# Varying a nanobody against a HicA toxin

The target is an addiction module toxin of the HicA family.

Target sequence: MPPRLTVREVIRLLETDGWYLVATKCSHRQYKHEIKAGRVTVAGKPSEEVAPGTPNSTLKQSGLKE

Starting nanobody, numbered sequentially along the chain: QVQLQESGGGLVQAGGSLRLSCAASGQTDDKYDIGWFRQAPGKEREFVALITDIFGRKYYADSVQGRFTISRDNAETTVYLQMNSLKPEDTAVYYCAAGTEGNFRRPEKYDYWGQGTQVTVSS

Folding the sequences together gives this model.
């Protein structure tokens, strides 16, 4: 697996899985899923690389990894 | 630039199986999600299945769940759609498509398309 994902790539994975944007504040995008519980937040502009550790936490919370 | 070529279509009796292939060539070092869509005459293209580049996640339309399986070969240049338990309503032209951004259940999010391969399921 590549070690780094961009914010755009994370959003792509979320949207393809059915997460949809419900709020954006201060470069933080909040997503919900019609079936999966909770909210997932993606920080940063789409072209930026996601901070170390954050992609796994977002992906785990959304159920897209592990 | 990526070029896509579908193959494996044909005529099959209901209950039968076919395996479609989508071969990619050209600039394949970009990360592409690959989707299969189908279009019956007079209808809009409809999502069938997709496999993501990142993590290889697989998604299927409800109408084909449990009957169709998408997969990618070891070299990751060919994507397959194994179609089992075929029904007459599966009759359509099947297209593969490749994209790098967007929600890949939607056909307008794909940048490159194959020419299509006809699948005809007789009763």
């Amino acid at each position: 697996m590549p070690p780094r994902l961009t914010v755009r790539e994370v959003i792509r994975l979320l949207e393809t899985d059915g997460w949809y944007l419900v709020a954006t504040k201060c470069s933080h995008r909040q997503y919900k899923h019609e079936i999966k519980a909770g909210r997932v937040t993606v920080a940063g502009k789409p072209s930026e690389e996601v901070a170390p550790g954050t992609p796994n936490s977002t992906l785990k919370q959304s159920g897209l990894k592990e | 630039q990526v070029q896509l070529q579908e193959s494996g279509g044909g005529l099959v009796q209901a209950g039968g199986s076919l395996r479609l292939s989508c071969a990619a060539s050209g600039q394949t070092d970009d990360k592409y999600d690959i989707g299969w869509f189908r279009q019956a005459p007079g209808k809009e293209r409809e999502f069938v299945a997709l496999i993501t580049d990142i993590f290889g996640r697989k998604y299927y339309a409800d109408s084909v769940q449990g009957r169709f399986t998408i997969s990618r070969d070891n070299a990751e240049t060919t994507v397959y759609l194994q179609m089992n338990s075929l029904k007459p309503e599966d009759t359509a032209v099947y297209y593969c498509a490749a994209g790098t951004e967007g929600n890949f259940r939607r056909p307008e999010k794909y940048d490159y398309w194959g020419q299509g391969t006809q699948v005809t399921v007789s009763s």

Every structure and every change in binding here comes from computation, not measurement.

## Around the target's Arg12 and Asp17

How does predicted affinity respond to changing the binder's aspartate 33 to arginine, arginine 57 to tyrosine and phenylalanine 104 to tyrosine? Asp33 forms a salt bridge with target Arg12, and Phe104 rests against that arginine. Arg57 pairs with target Asp17, lies near Lys36, and both touches Leu64 and hydrogen bonds to its backbone.

Result: Predicted affinity falls, and no reliable pose emerges. Removing the salt bridges and facing target Arg12 with another positive charge are plausible causes, but the substitutions cannot be judged separately.

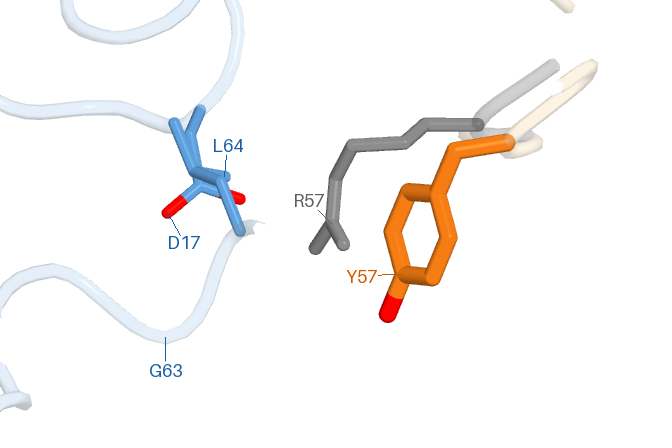
Arginine 57 to tyrosine, overlaid on the earlier pose near target Asp17, Gly63 and Leu64, with the old side chain gray, the new one orange and target residues blue. The close-ups each come from a single predicted structure, whose polar contacts are dashed; the discussion ignores those that don't recur across predictions.

Does changing glutamate 101 to aspartate strengthen predicted binding? Glu101, in the binder's CDR3 loop, only grazes target Arg12.

Result: No, predicted binding stays about the same. The shorter acid keeps both the charge and the glancing contact. The starting sequence remains the working design.

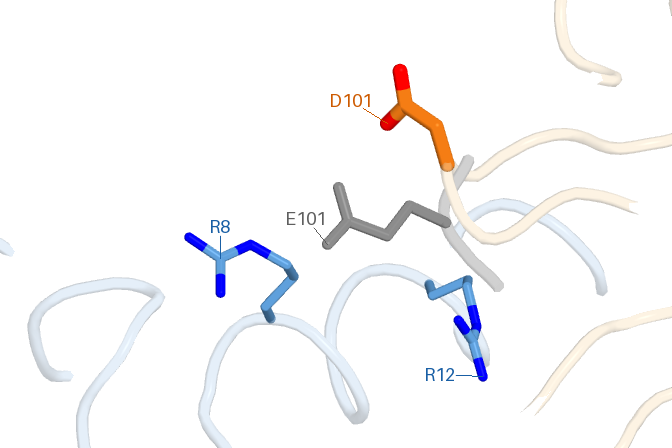
Glutamate 101 to aspartate, with target Arg8 and Arg12.

If the binder carried tyrosine 59 to asparagine, would its modelled binding get stronger? In CDR2, Tyr59 lies against target Thr16 and Asp17 and hydrogen bonds to the latter.

Result: No, it is predicted to weaken, and the pose becomes uncertain. Asparagine can hydrogen bond, but probably lacks the ring's reach and packing surface. Tyrosine stays.

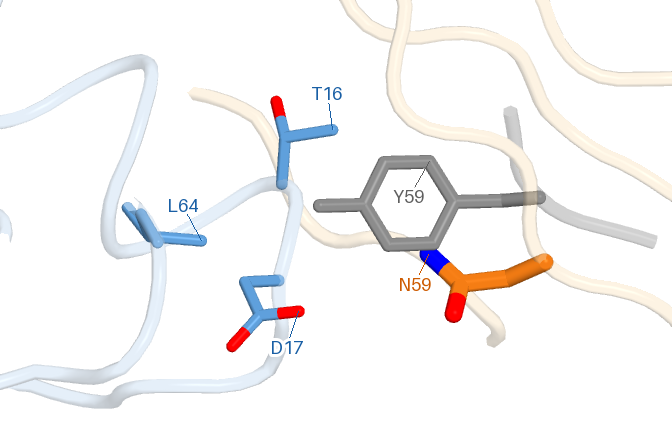
Tyrosine 59 to asparagine, with target Thr16, Asp17 and Leu64.

## CDR3 and the hydrophobic contacts of CDR2

Does changing phenylalanine 104 to tryptophan make the nanobody a weaker binder in the model? The binder's Phe104 leans on target Arg12.

Result: No, predicted binding is about unchanged. Trp104 instead contacts target Thr16 and hydrogen bonds to its backbone, while the binder's Leu50 loses touch with that threonine. The gains and losses may cancel, and the substitution is not kept.

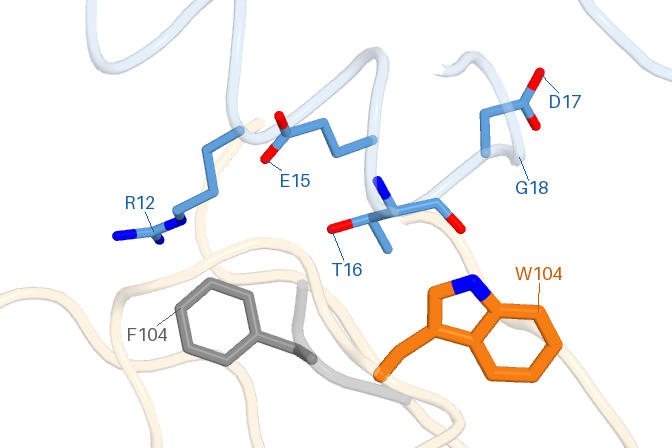
Phenylalanine 104 to tryptophan, with target Arg12, Glu15, Thr16 and Asp17.

What happens to predicted affinity on changing phenylalanine 55 to leucine? This CDR2 ring sits against target Leu13, Leu59 and Lys65.

Result: Predicted affinity holds steady. Leu55 only brushes target Leu13, Leu59 and Leu64, so a smaller hydrophobic group seems sufficient here. The working design keeps phenylalanine.

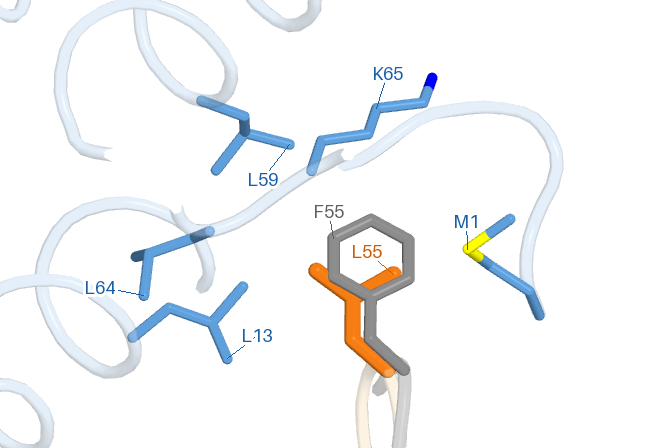
Phenylalanine 55 to leucine, with target Leu13, Leu59, Leu64 and Lys65.

Does changing arginine 105 to tyrosine strengthen computed binding? The binder's Arg105 makes only faint contact with target Thr16.

Result: No, predicted binding gets weaker, with no dependable pose. So light a contact does not explain the loss, though arginine's charge or reach may matter. Arginine stays.

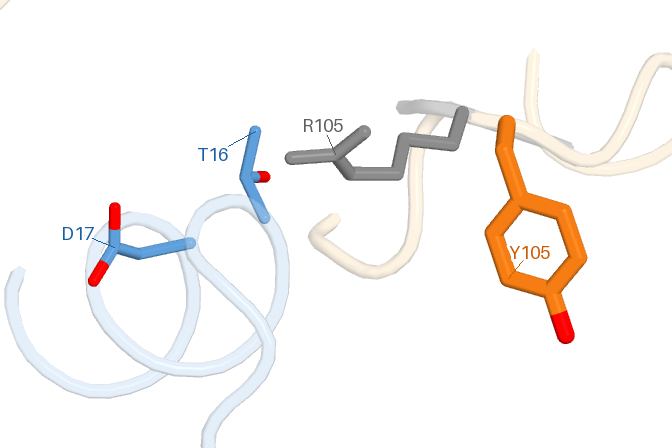
Arginine 105 to tyrosine, overlaid on the earlier pose near target Thr16 and Asp17.

Would the binder be expected to bind more strongly if it carried phenylalanine 104 to leucine? The ring being replaced is again the one resting on target Arg12.

Result: Yes, binding is predicted to get stronger. Leu104 keeps that contact, its backbone hydrogen bonds to target Thr16, and the binder's Asp33 now also presses against Arg12. A nonaromatic side chain may let the loop settle closer than phenylalanine or tryptophan does. This variant becomes the working design.

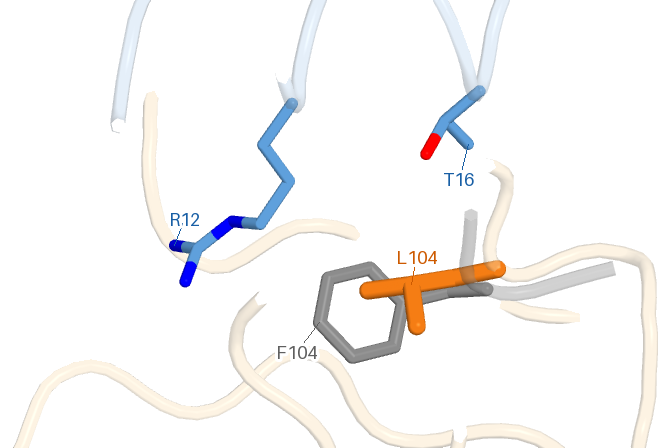
Phenylalanine 104 to leucine, with target Arg12 and Thr16.

Does changing glycine 99 to serine weaken predicted binding? Gly99, near the start of CDR3, scarcely meets target Arg12.

Result: Yes, predicted binding is weaker. Ser99 makes no lasting target contact. The binder's Phe55 gains a contact with target Leu5, but Lys31 loses its backbone hydrogen bond to target Arg12, Asp33 its packing there, and Glu101 its packing on target Arg8. An added side chain may disturb the loops, and glycine stays.

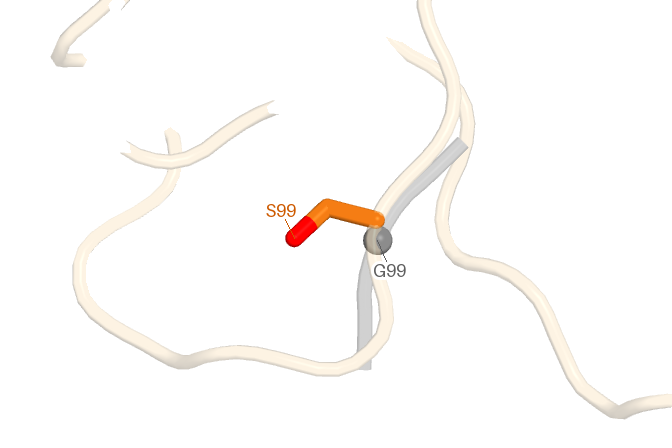
Glycine 99 to serine, with no target residue close enough to draw.

## Beside the target's Thr16

How does predicted affinity change with leucine 50 to glutamine? The binder's Leu50, in CDR2, nestles against target Thr16.

Result: Predicted affinity falls, and the model finds no convincing pose. A polar amide is probably a poor partner for the threonine's methyl group. Leucine is retained.

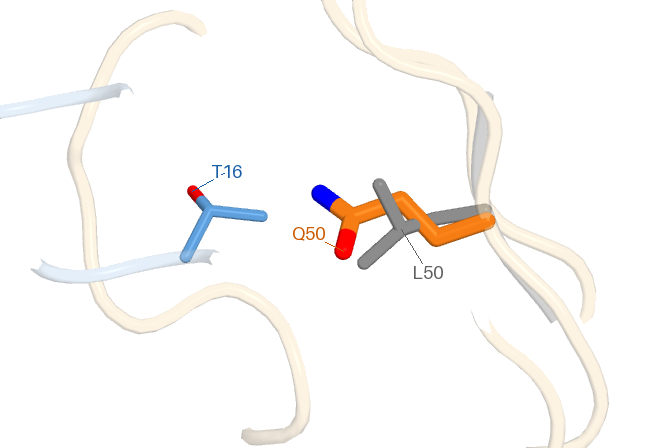
Leucine 50 to glutamine, with target Thr16.

Does changing arginine 105 to threonine strengthen modelled binding? In the current working design, Arg105 hydrogen bonds to the backbone of target Thr16.

Result: No, predicted binding gets far weaker, and the pose is unreliable. Threonine is probably too short to make that bond. Since the longer tyrosine also loses, arginine's positively charged tip may matter as well as its length. Arg105 stays.

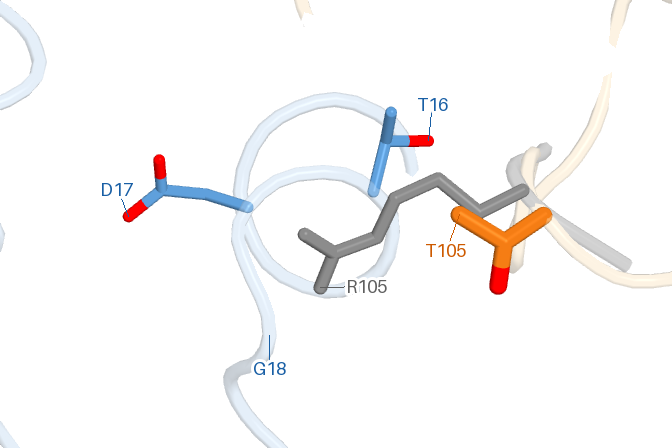
Arginine 105 to threonine, overlaid on the earlier pose near target Thr16, Asp17 and Gly18.

## CDR1 and the neighboring loops

If the binder carried aspartate 33 to glutamate, would its predicted binding get stronger? Asp33, in CDR1, both packs against target Arg12 and forms a salt bridge with it.

Result: No, it is predicted to weaken instead. Glu33 preserves both interactions, but the binder's Leu50 loses contact with target Thr16. The longer acid may shift how the binder sits, so the right charge alone seems insufficient. Aspartate stays.

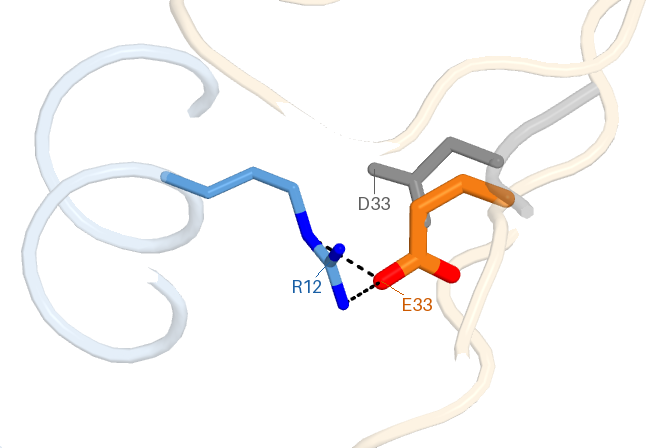
Aspartate 33 to glutamate, with target Arg12.

Does changing lysine 31 to arginine make this a weaker binder in the model? In the working design, Lys31 hydrogen bonds through its backbone to target Arg12.

Result: No, it is predicted to be a stronger one. Arg31 keeps that bond, forms a salt bridge with target Glu9, as lysine does in the starting design, and hydrogen bonds to the backbone of target Arg4. The binder's Asn103 also gains a backbone hydrogen bond to target Glu15. Arginine's broad guanidinium group can probably serve several partners at once. This variant is the new working design.

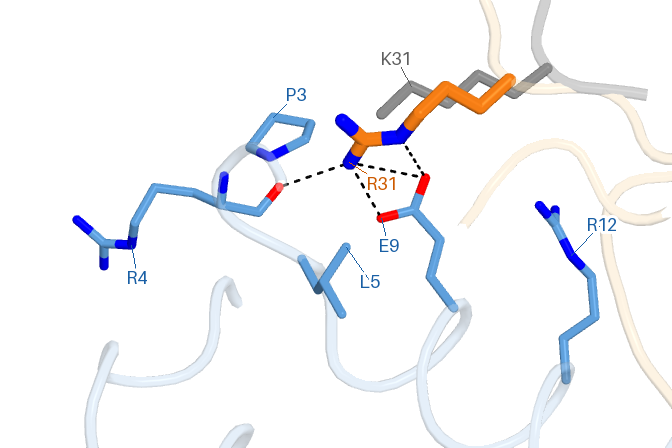
Lysine 31 to arginine, with target Arg4, Glu9 and Arg12.

What is the predicted effect of combining arginine 31 to isoleucine, phenylalanine 55 to tyrosine and glycine 99 to asparagine? Arg31 bonds to target Arg4, Glu9 and Arg12. Phe55 lies against target Leu13, Leu59 and Lys65, and Gly99 skims target Arg12.

Result: Predicted affinity falls sharply, and no trustworthy pose remains. Isoleucine cannot form a salt bridge, tyrosine brings a hydroxyl to a largely hydrophobic patch, and asparagine adds bulk at a glycine. Any of these could contribute, and none is carried forward.

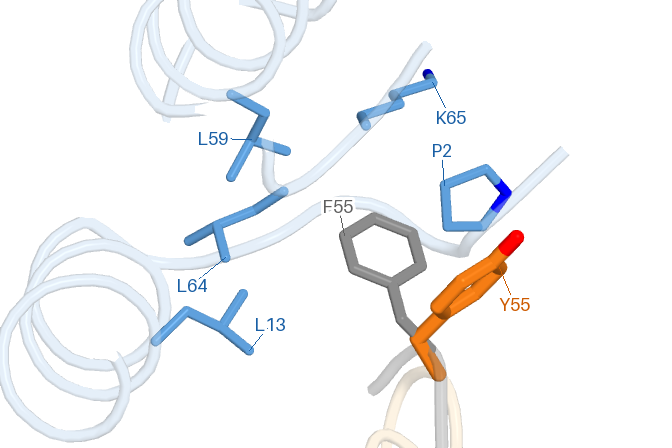
Phenylalanine 55 to tyrosine, overlaid on the earlier pose near target Leu13, Leu59, Leu64 and Lys65.

Does changing tyrosine 59 to lysine strengthen predicted binding? Tyr59 still covers target Thr16 and Asp17, with a hydrogen bond to the aspartate.

Result: No, predicted binding gets weaker. Lys59 forms a salt bridge with target Asp17 and the binder's Arg105 forms one with target Glu34, while Arg57 is no longer near the like charge of target Lys36. However, the ring's packing is gone, as is Asn103's bond to target Glu15. As with asparagine, polar chemistry apparently cannot replace the ring, so tyrosine stays.

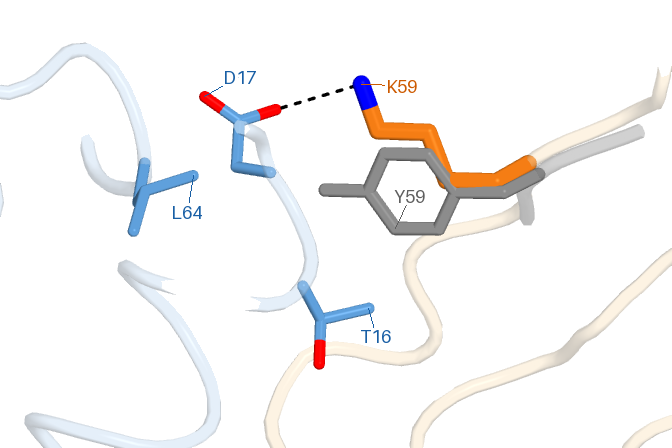
Tyrosine 59 to lysine, with target Thr16, Asp17 and Leu64.

Would modelled binding get stronger if the binder carried aspartate 53 to serine, threonine 100 to arginine and leucine 104 to methionine? Asp53, in CDR2, has no consistent target contact. Thr100 hydrogen bonds through its backbone to target Arg12, while Leu104 rests on that arginine and makes a backbone hydrogen bond to target Thr16.

Result: Yes, it is predicted to get stronger. Ser53 hydrogen bonds to target Arg12, and Arg100 preserves the backbone bond. Met104 keeps leucine's contacts and adds packing on target Thr16, although the binder's Gly102 loses a backbone hydrogen bond there. The serine's new bond and methionine's flexible reach may both help, but no substitution can be credited alone. All three enter the working design.

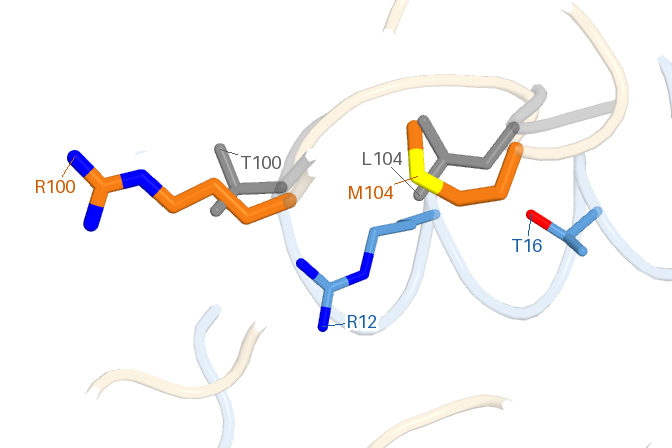
Leucine 104 to methionine and threonine 100 to arginine, with target Arg12 and Thr16.

Does changing glycine 99 to alanine weaken computed binding? The binder's Gly99 still only just reaches target Arg12.

Result: Yes, predicted binding is far weaker. Ala99 touches target Arg12 just as lightly, so the contacts do not explain the drop. Together with the serine variant, this suggests that the loop needs glycine's small size or backbone freedom. Glycine stays.

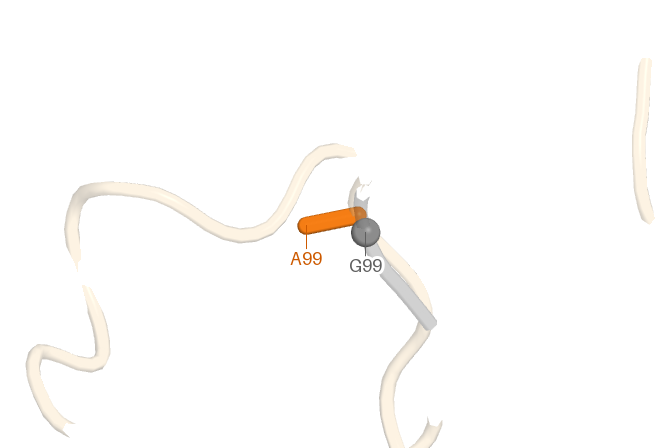
Glycine 99 to alanine, with no target residue close enough to draw.

## What this target wants

The best design overall carries lysine 31 to arginine, aspartate 53 to serine, threonine 100 to arginine and phenylalanine 104 to methionine. It is predicted to bind far better than the starting nanobody, with a confidently modelled interface.

Final sequence: QVQLQESGGGLVQAGGSLRLSCAASGQTDDRYDIGWFRQAPGKEREFVALITSIFGRKYYADSVQGRFTISRDNAETTVYLQMNSLKPEDTAVYYCAAGREGNMRRPEKYDYWGQGTQVTVSS

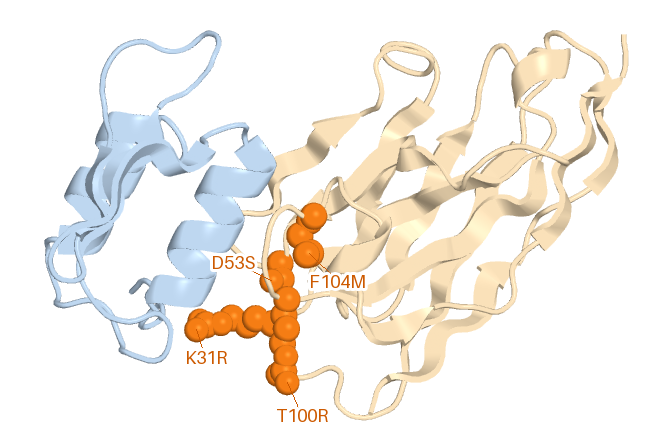
The final complex, with the target pale blue, the binder pale orange and side chains that differ from the start as orange spheres.

The predictions favor a binder that surrounds the target's helical Arg12. Here that means a short acid at binder position 33, hydrogen bonds from Ser53 and the backbones of residues 31 and 100, and a nonaromatic hydrophobic side chain at 104. Around target Thr16, they favor leucine at 50, tyrosine at 59 and arginine at 105.

Further out, the favored design matches charges, pairing its Arg31 with target Glu9, Arg57 with target Asp17 and Glu101 with target Arg8. Its Ile54 and Phe55 cover the hydrophobic patch around target Leu5, Leu13 and Leu59, and leucine is tolerated at 55.

The predictions argue against lengthening the acid at binder position 33, putting a polar amide at 50, removing the ring at 59, replacing Arg105, or adding even a small side chain at Gly99.